Designing a minibinder for a VapC9 PIN-like protein

The target is a VapC9 PIN-like domain-containing protein from a Candidatus Woesearchaeota archaeon.

Target sequence, possibly a single domain: MKKIIIDTNFLMIPYKYRVDIFSEFNRICDFNYKLIVFERTIHELRRIIEKQAGREKKAAQFALKLIGLKGVSMLKSGNTDVDSLILENLNDDTIIATQDAALKRELLKKGTSVIILRQKKYLEMIERKLYK

Starting binder, 78 residues: MSSEEELRRELTRIHERMVRAIREGNDEEAERLLKELRKMKAPGPEFFRIFLEVLAERDEFDDEDIEVYLLVLRIFNE

The predicted pose of the binder on its target:
Amino acid sequence: MKKIIIDTNFLMIPYKYRVDIFSEFNRICDFNYKLIVFERTIHELRRIIEKQAGREKKAAQFALKLIGLKGVSMLKSGNTDVDSLILENLNDDTIIATQDAALKRELLKKGTSVIILRQKKYLEMIERKLYK
Amino acid sequence: MSSEEELRRELTRIHERMVRAIREGNDEEAERLLKELRKMKAPGPEFFRIFLEVLAERDEFDDEDIEVYLLVLRIFNE
């Protein structure tokens, strides 16, 4: 069973770009998967709600509700930043949903599949298979 | 009264009925409301742009508000 770890900014896509990422996960994944966020991601969303206003605040409020509504699992995490947590939790069954180009490049070098938002309209899986 | 103001009022009413149908598990009412929304889409995307604006203007979101929002997104993006 694959594990899709979703970062903070990715969870804000449904509100900001009006794309249902959960329907898109189901469309692009022809395998069984679980959706996961780190505890740190939930704290980041709460901080946005406390410190921001307008569209950013509403996007984060929407994202927190989606985590509960869509049955996204929470993985306990320490005070380490999210990028370090992702890199510490990689295995052959891990897929990362992120909009961070630098993180994407690093993950692809390590042979980890990445899900990205294309053209602000749809999700695409990028996979770098090791050459045999 | 302007046609956009009347449309916003009607879309607010449809939103409230969809929330209630979802909350009550009334699949027949939910399906009827979806058919009503699809008829309103026929003039083009402006109806659904306004509907998404009405939903996005809320100060707070409960679970049913989120479900309605996602359902409307799927209708407009297909």

The target's site combines helical, largely hydrophobic residues (Y15, F62, L66, L69) with charged ones (K58, K65 and the loop residues R18 and D20). The binder meets it with helix 3, helix 4 and their connecting loop. Structures and binding effects here are computed, so experiments might tell a different story.

Each mutant is made from, and compared with, the baseline, the best design so far. Residues are the binder's unless marked as the target's.

1. Loop residue D62 grazes target K65. What does D62G do? Result: Predicted binding is weaker, and the baseline stays. The mutant cannot be placed reliably on the target; glycine may make the loop too flexible.

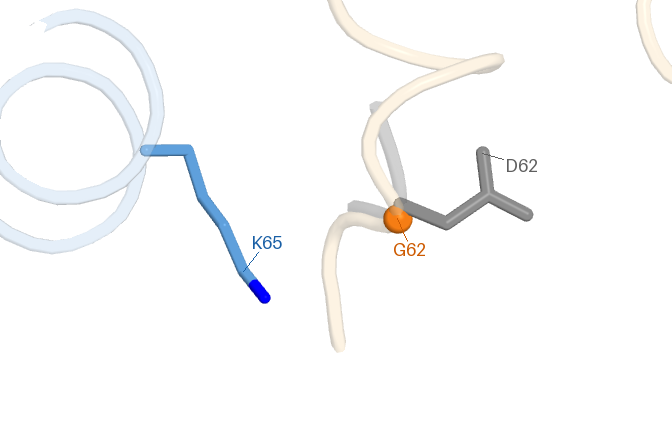
D62G beside target K65, with the old side chain gray, the new one orange and target residues blue. Each close-up shows one of several predicted models, with close polar atoms joined by dashes; the text counts only contacts that most of the models share.

2. In the same loop, F61 rests against target K58 and F62. Does adding a hydroxyl through F61Y matter? Result: Predicted affinity is about the same, so F61 stays. Tyrosine keeps both contacts and reaches target Q61, suggesting that the shared ring does the work.

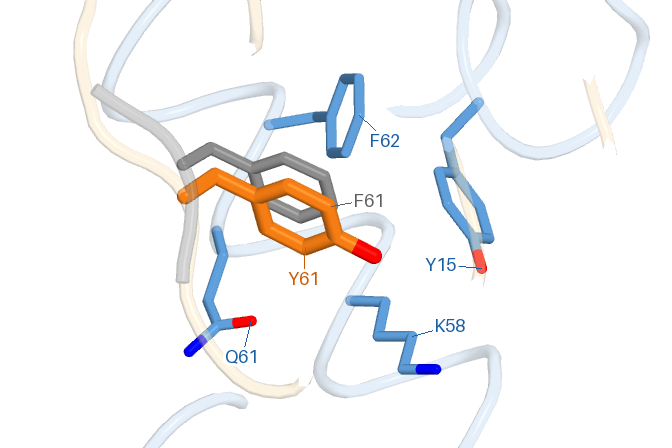
F61Y among target Y15, K58, Q61 and F62.

3. E53 in helix 3 has no lasting target contact. What comes of shortening it with E53D? Result: The calculation favors the change, which enters the baseline. D53 forms a salt bridge with target R18, probably because the shorter side chain holds its carboxylate in a better position.

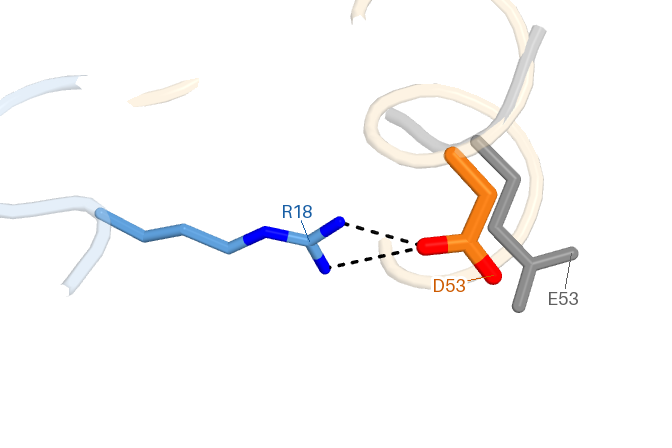
E53D beside target R18.

4. D62 brushes target K65, while I66 in helix 4 nestles among target F62, K65, L66 and L69. How do D62S and I66V fare together? Result: Predicted binding is stronger, and both are kept. Their contacts persist, and Y69 gains a hydrogen bond to target R18. Smaller side chains may let the helix settle, but neither change can be credited alone.

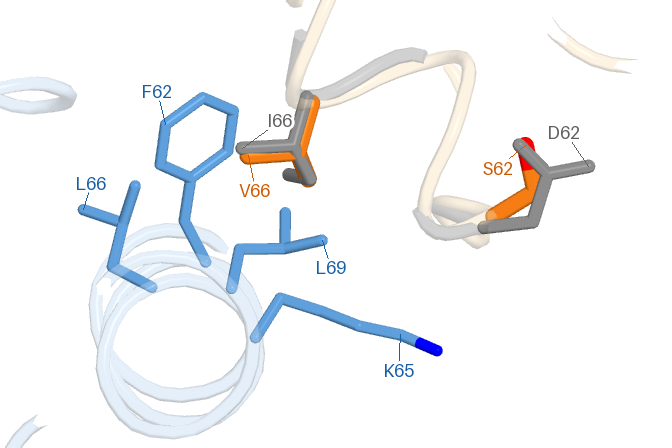
I66V and D62S with target F62, K65, L66 and L69.

5. V66 now touches those same four target residues. What happens with V66L? Result: The change is computed to be unfavorable and is dropped. Leucine loses target L66, and two backbone hydrogen bonds from helix 3 disappear, despite new packing elsewhere. The spot may prefer side chains that branch near the backbone, as valine and isoleucine do.

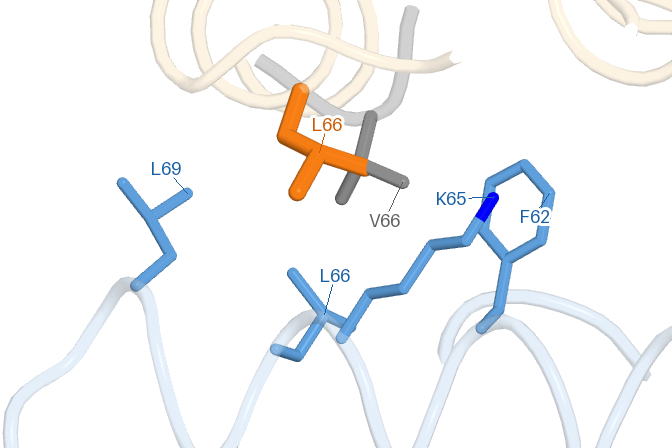
V66L among target F62, K65, L66 and L69.

6. A56 in helix 3 lies against target Y15 and hydrogen-bonds to it through the backbone. How does the bulkier A56L compare? Result: It is predicted to be tolerated, without gain, so alanine stays. Leucine still touches target Y15, but that bond and the one from E57 to target K58 vanish, perhaps offsetting any extra burial.

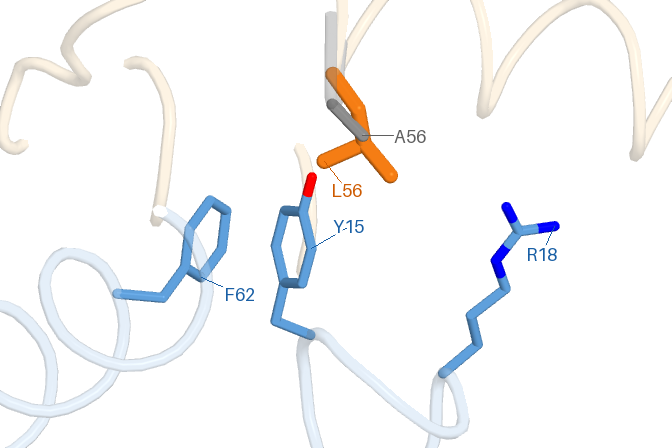
A56L near target Y15, R18 and F62.

7. E57 in helix 3 makes a backbone hydrogen bond to target K58. What if E57R reverses its charge? Result: Predicted affinity is lower, and E57 remains. Arginine makes no stable contact, and Y69 loses its bond to target R18. Repulsion from target K58 is a plausible cause.

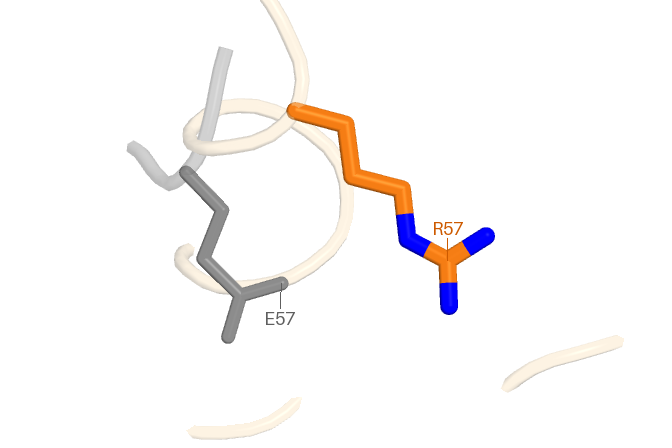
E57R, with the old binder overlaid on the new pose and no target residue near enough to draw.

8. F61 contacts target K58 and F62; Y69 in helix 4 leans on target F62 and hydrogen-bonds to target R18. What follows from F61Y with Y69L? Result: The pair is predicted to be severely damaging and is discarded. No reliable bound arrangement emerges. Since F61Y alone is neutral on an earlier baseline, losing the ring at position 69 is the likelier cause.

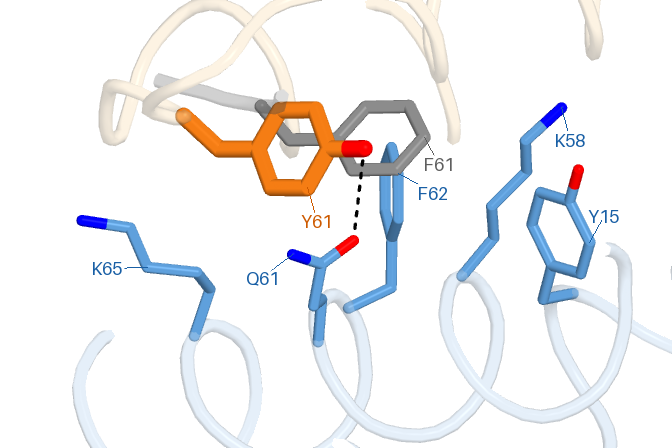
F61Y with target Y15, K58, Q61, F62 and K65.

9. F76 in helix 4 makes no consistent target contact. What does F76R bring? Result: The change is predicted to be advantageous and joins the baseline. R76 hydrogen-bonds to the backbone of target R18, while Y69 switches its bond from target R18 to the backbone of target P14. Arginine's long reach and donor groups probably help.

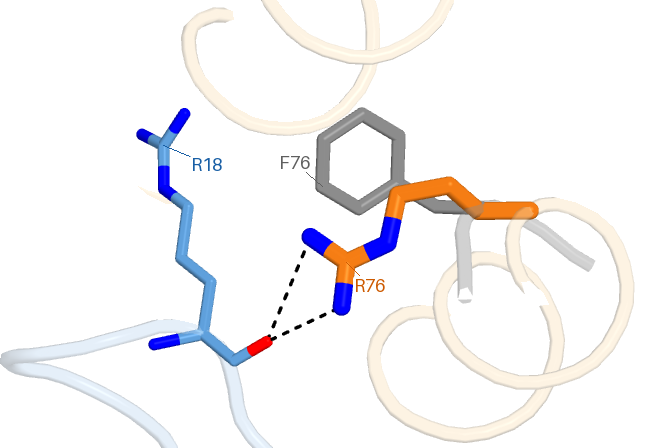
F76R beside target R18.

10. E57 bonds through its backbone to target K58, and R76 to the backbone of target R18. How do E57W and R76E affect the design? Result: Predicted binding is far weaker, so neither is kept. W57 only skims target K58, E76 has no lasting partner, and A56 lets go of target Y15. Glutamate cannot replace arginine as a hydrogen-bond donor, though tryptophan's bulk may also contribute.

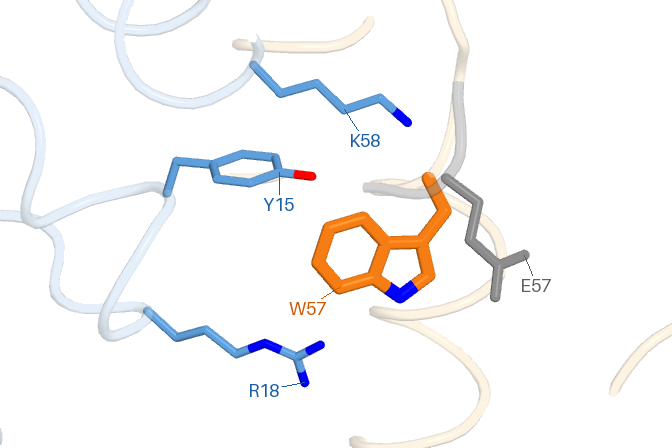
E57W near target Y15, R18 and K58.

11. L55 in helix 3 has no regular target contact, and E67 in helix 4 touches target L69. What about L55I with E67K? Result: Predicted affinity is higher, and both carry forward. I55 still lacks a stable contact and K67 still touches target L69, so the contacts do not explain the gain.

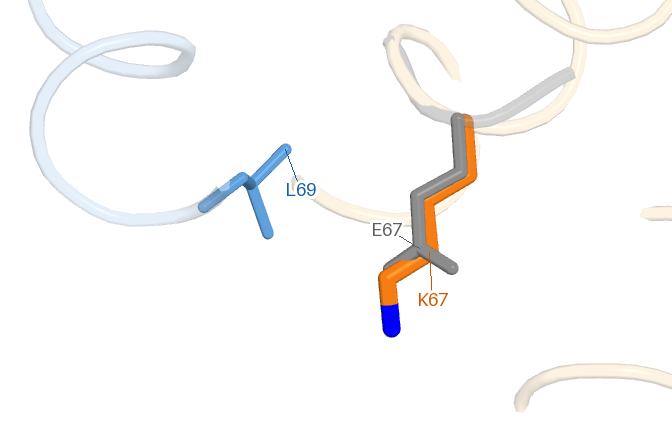
E67K beside target L69.

12. Y69 rests on target F62 and bonds to the backbone of target P14. What happens when Y69F removes its hydroxyl? Result: Predicted binding is essentially unchanged, and tyrosine stays. Phenylalanine loses the bond but keeps target F62, while L73 picks up target V19. The ring seems to matter more than the hydroxyl.

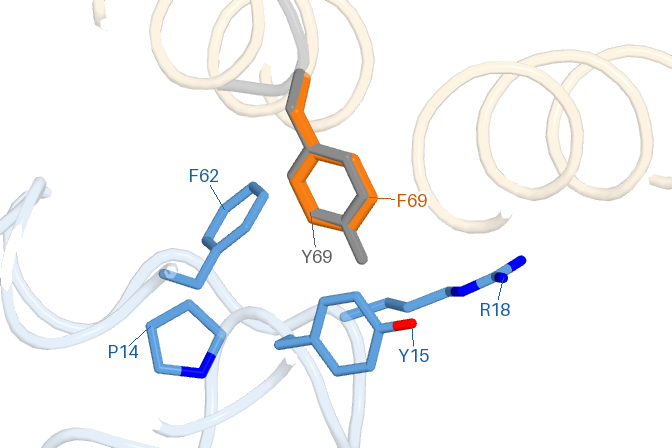
Y69F among target P14, Y15, R18 and F62.

13. In helix 4, L70 lies against target D20 and L66, while R74 has no steady partner. How do L70W and R74E perform? Result: The calculation strongly disfavors them, and the baseline holds. W70 meets target F22, L66 and L69, but D63 and K67 lose target L69, and E57 loses its bond to target K58. Tryptophan may crowd the interface, although the charge reversal could also matter.

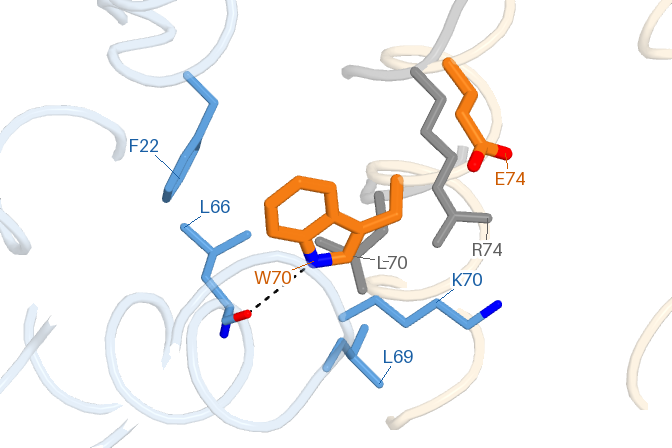
L70W and R74E with target F22, L66, L69 and K70, the old binder overlaid on the new pose.

14. R49 in helix 3 forms a backbone hydrogen bond to target R18; loop residue E60 has no stable contact. What do R49P and E60K do? Result: They are computed to be roughly neutral and are not adopted. P49 keeps the bond and K60 remains unengaged, suggesting that neither side chain contributes much to the interface.

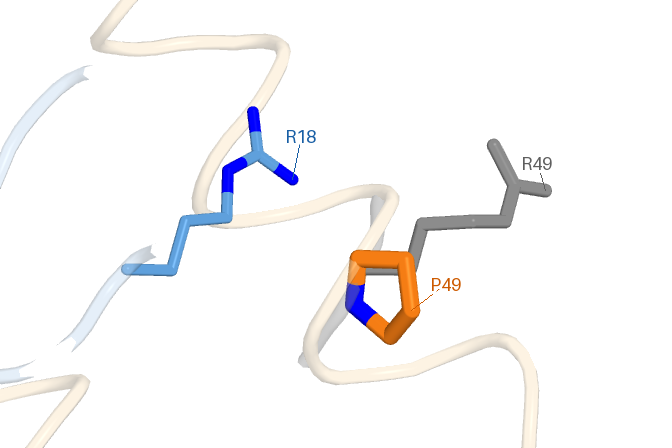
R49P beside target R18.

15. A56 touches and bonds to target Y15, whereas R74 lacks a lasting contact. Where do A56V and R74F lead? Result: Predicted affinity is lower, so both are dropped. V56 touches target Y15, R18 and F62 without the bond, and F74 finds no partner. The binder shifts, gaining packing through F48 and L52 but losing both backbone bonds to target K58. Valine's bulk may drive the shift, though it is not tested alone.

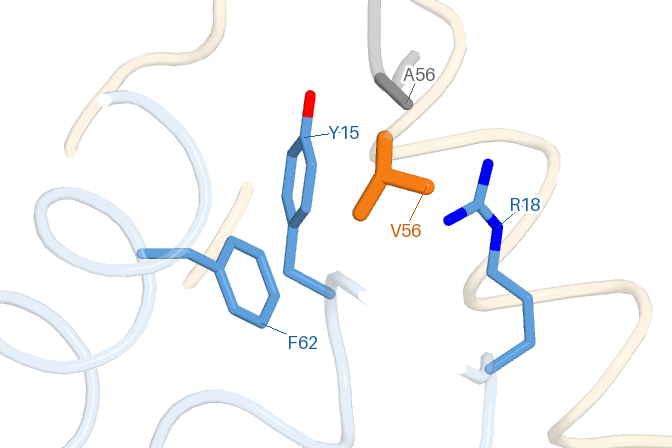
A56V near target Y15, R18 and F62.

16. E60 has no regular partner, and L73 in helix 4 sits against target R18 and D20. What is the effect of E60L with L73I? Result: Predicted binding hardly moves, and the baseline stands. L60 brushes target Q61, I73 retains only target R18, and L70 loses target L66. These small rearrangements apparently cost little overall.

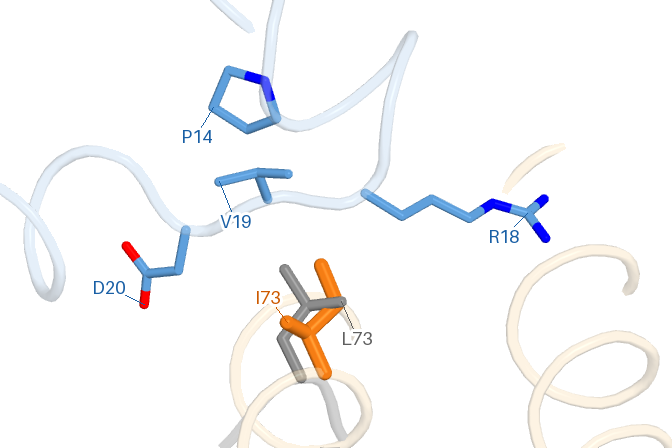
L73I among target P14, R18, V19 and D20.

17. E57 bonds to target K58 through its backbone. How does the shorter acid of E57D compare? Result: It is predicted to be tolerated, with no advantage, and E57 stays. D57 only grazes target K58, and A56 loses its bond to target Y15. Keeping the negative charge may matter more than keeping these bonds.

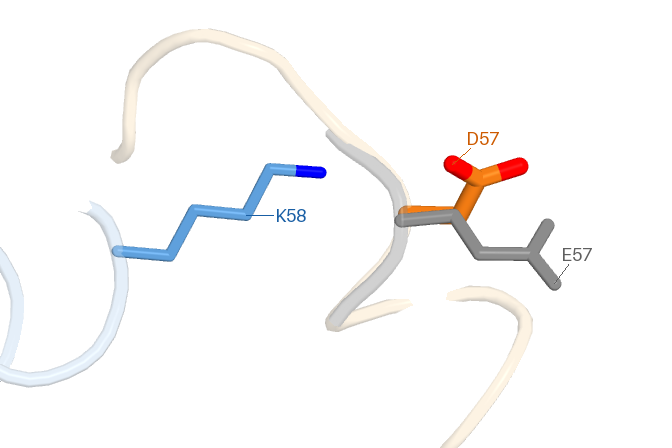
E57D beside target K58.

The best design is mutant 11, carrying E53D, L55I, D62S, I66V, E67K and F76R. Its interface is confidently modelled, and its predicted binding is far stronger than the starting binder's.

Final sequence: MSSEEELRRELTRIHERMVRAIREGNDEEAERLLKELRKMKAPGPEFFRIFLDVIAERDEFSDEDVKVYLLVLRIRNE

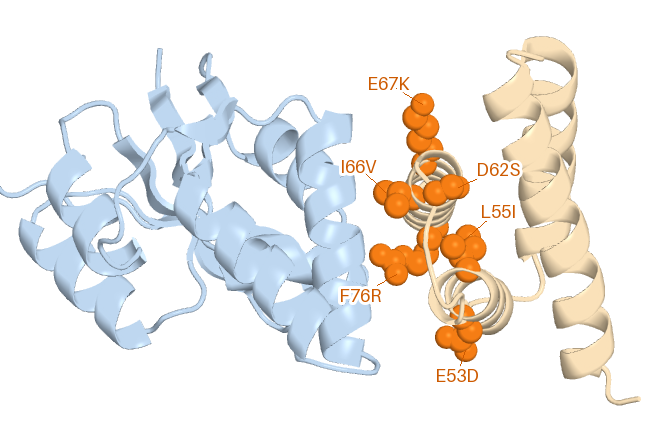
The final complex, with the target pale blue, the binder pale orange and side chains that differ from the start as orange spheres.

For this target, the predictions favor a snug hydrophobic center: aromatic rings at binder positions 61 and 69 against target F62, a compact branched residue such as valine at 66, and moderate aliphatic side chains at 70 and 73. Polar contacts surround it. D53 pairs with the charge of target R18, R76 bonds to that residue's backbone, and D63 forms a salt bridge with target K65. The backbone of positions 56 to 58 engages target Y15 and K58, with alanine sufficient at 56 and an acid preferred at 57.

The calculations argue against glycine at 62, leucine at 66 and arginine at 57. On the less certain evidence of paired changes, they also discourage valine at 56, tryptophan at 57 or 70, leucine at 69, glutamate or phenylalanine at 74, and glutamate at 76.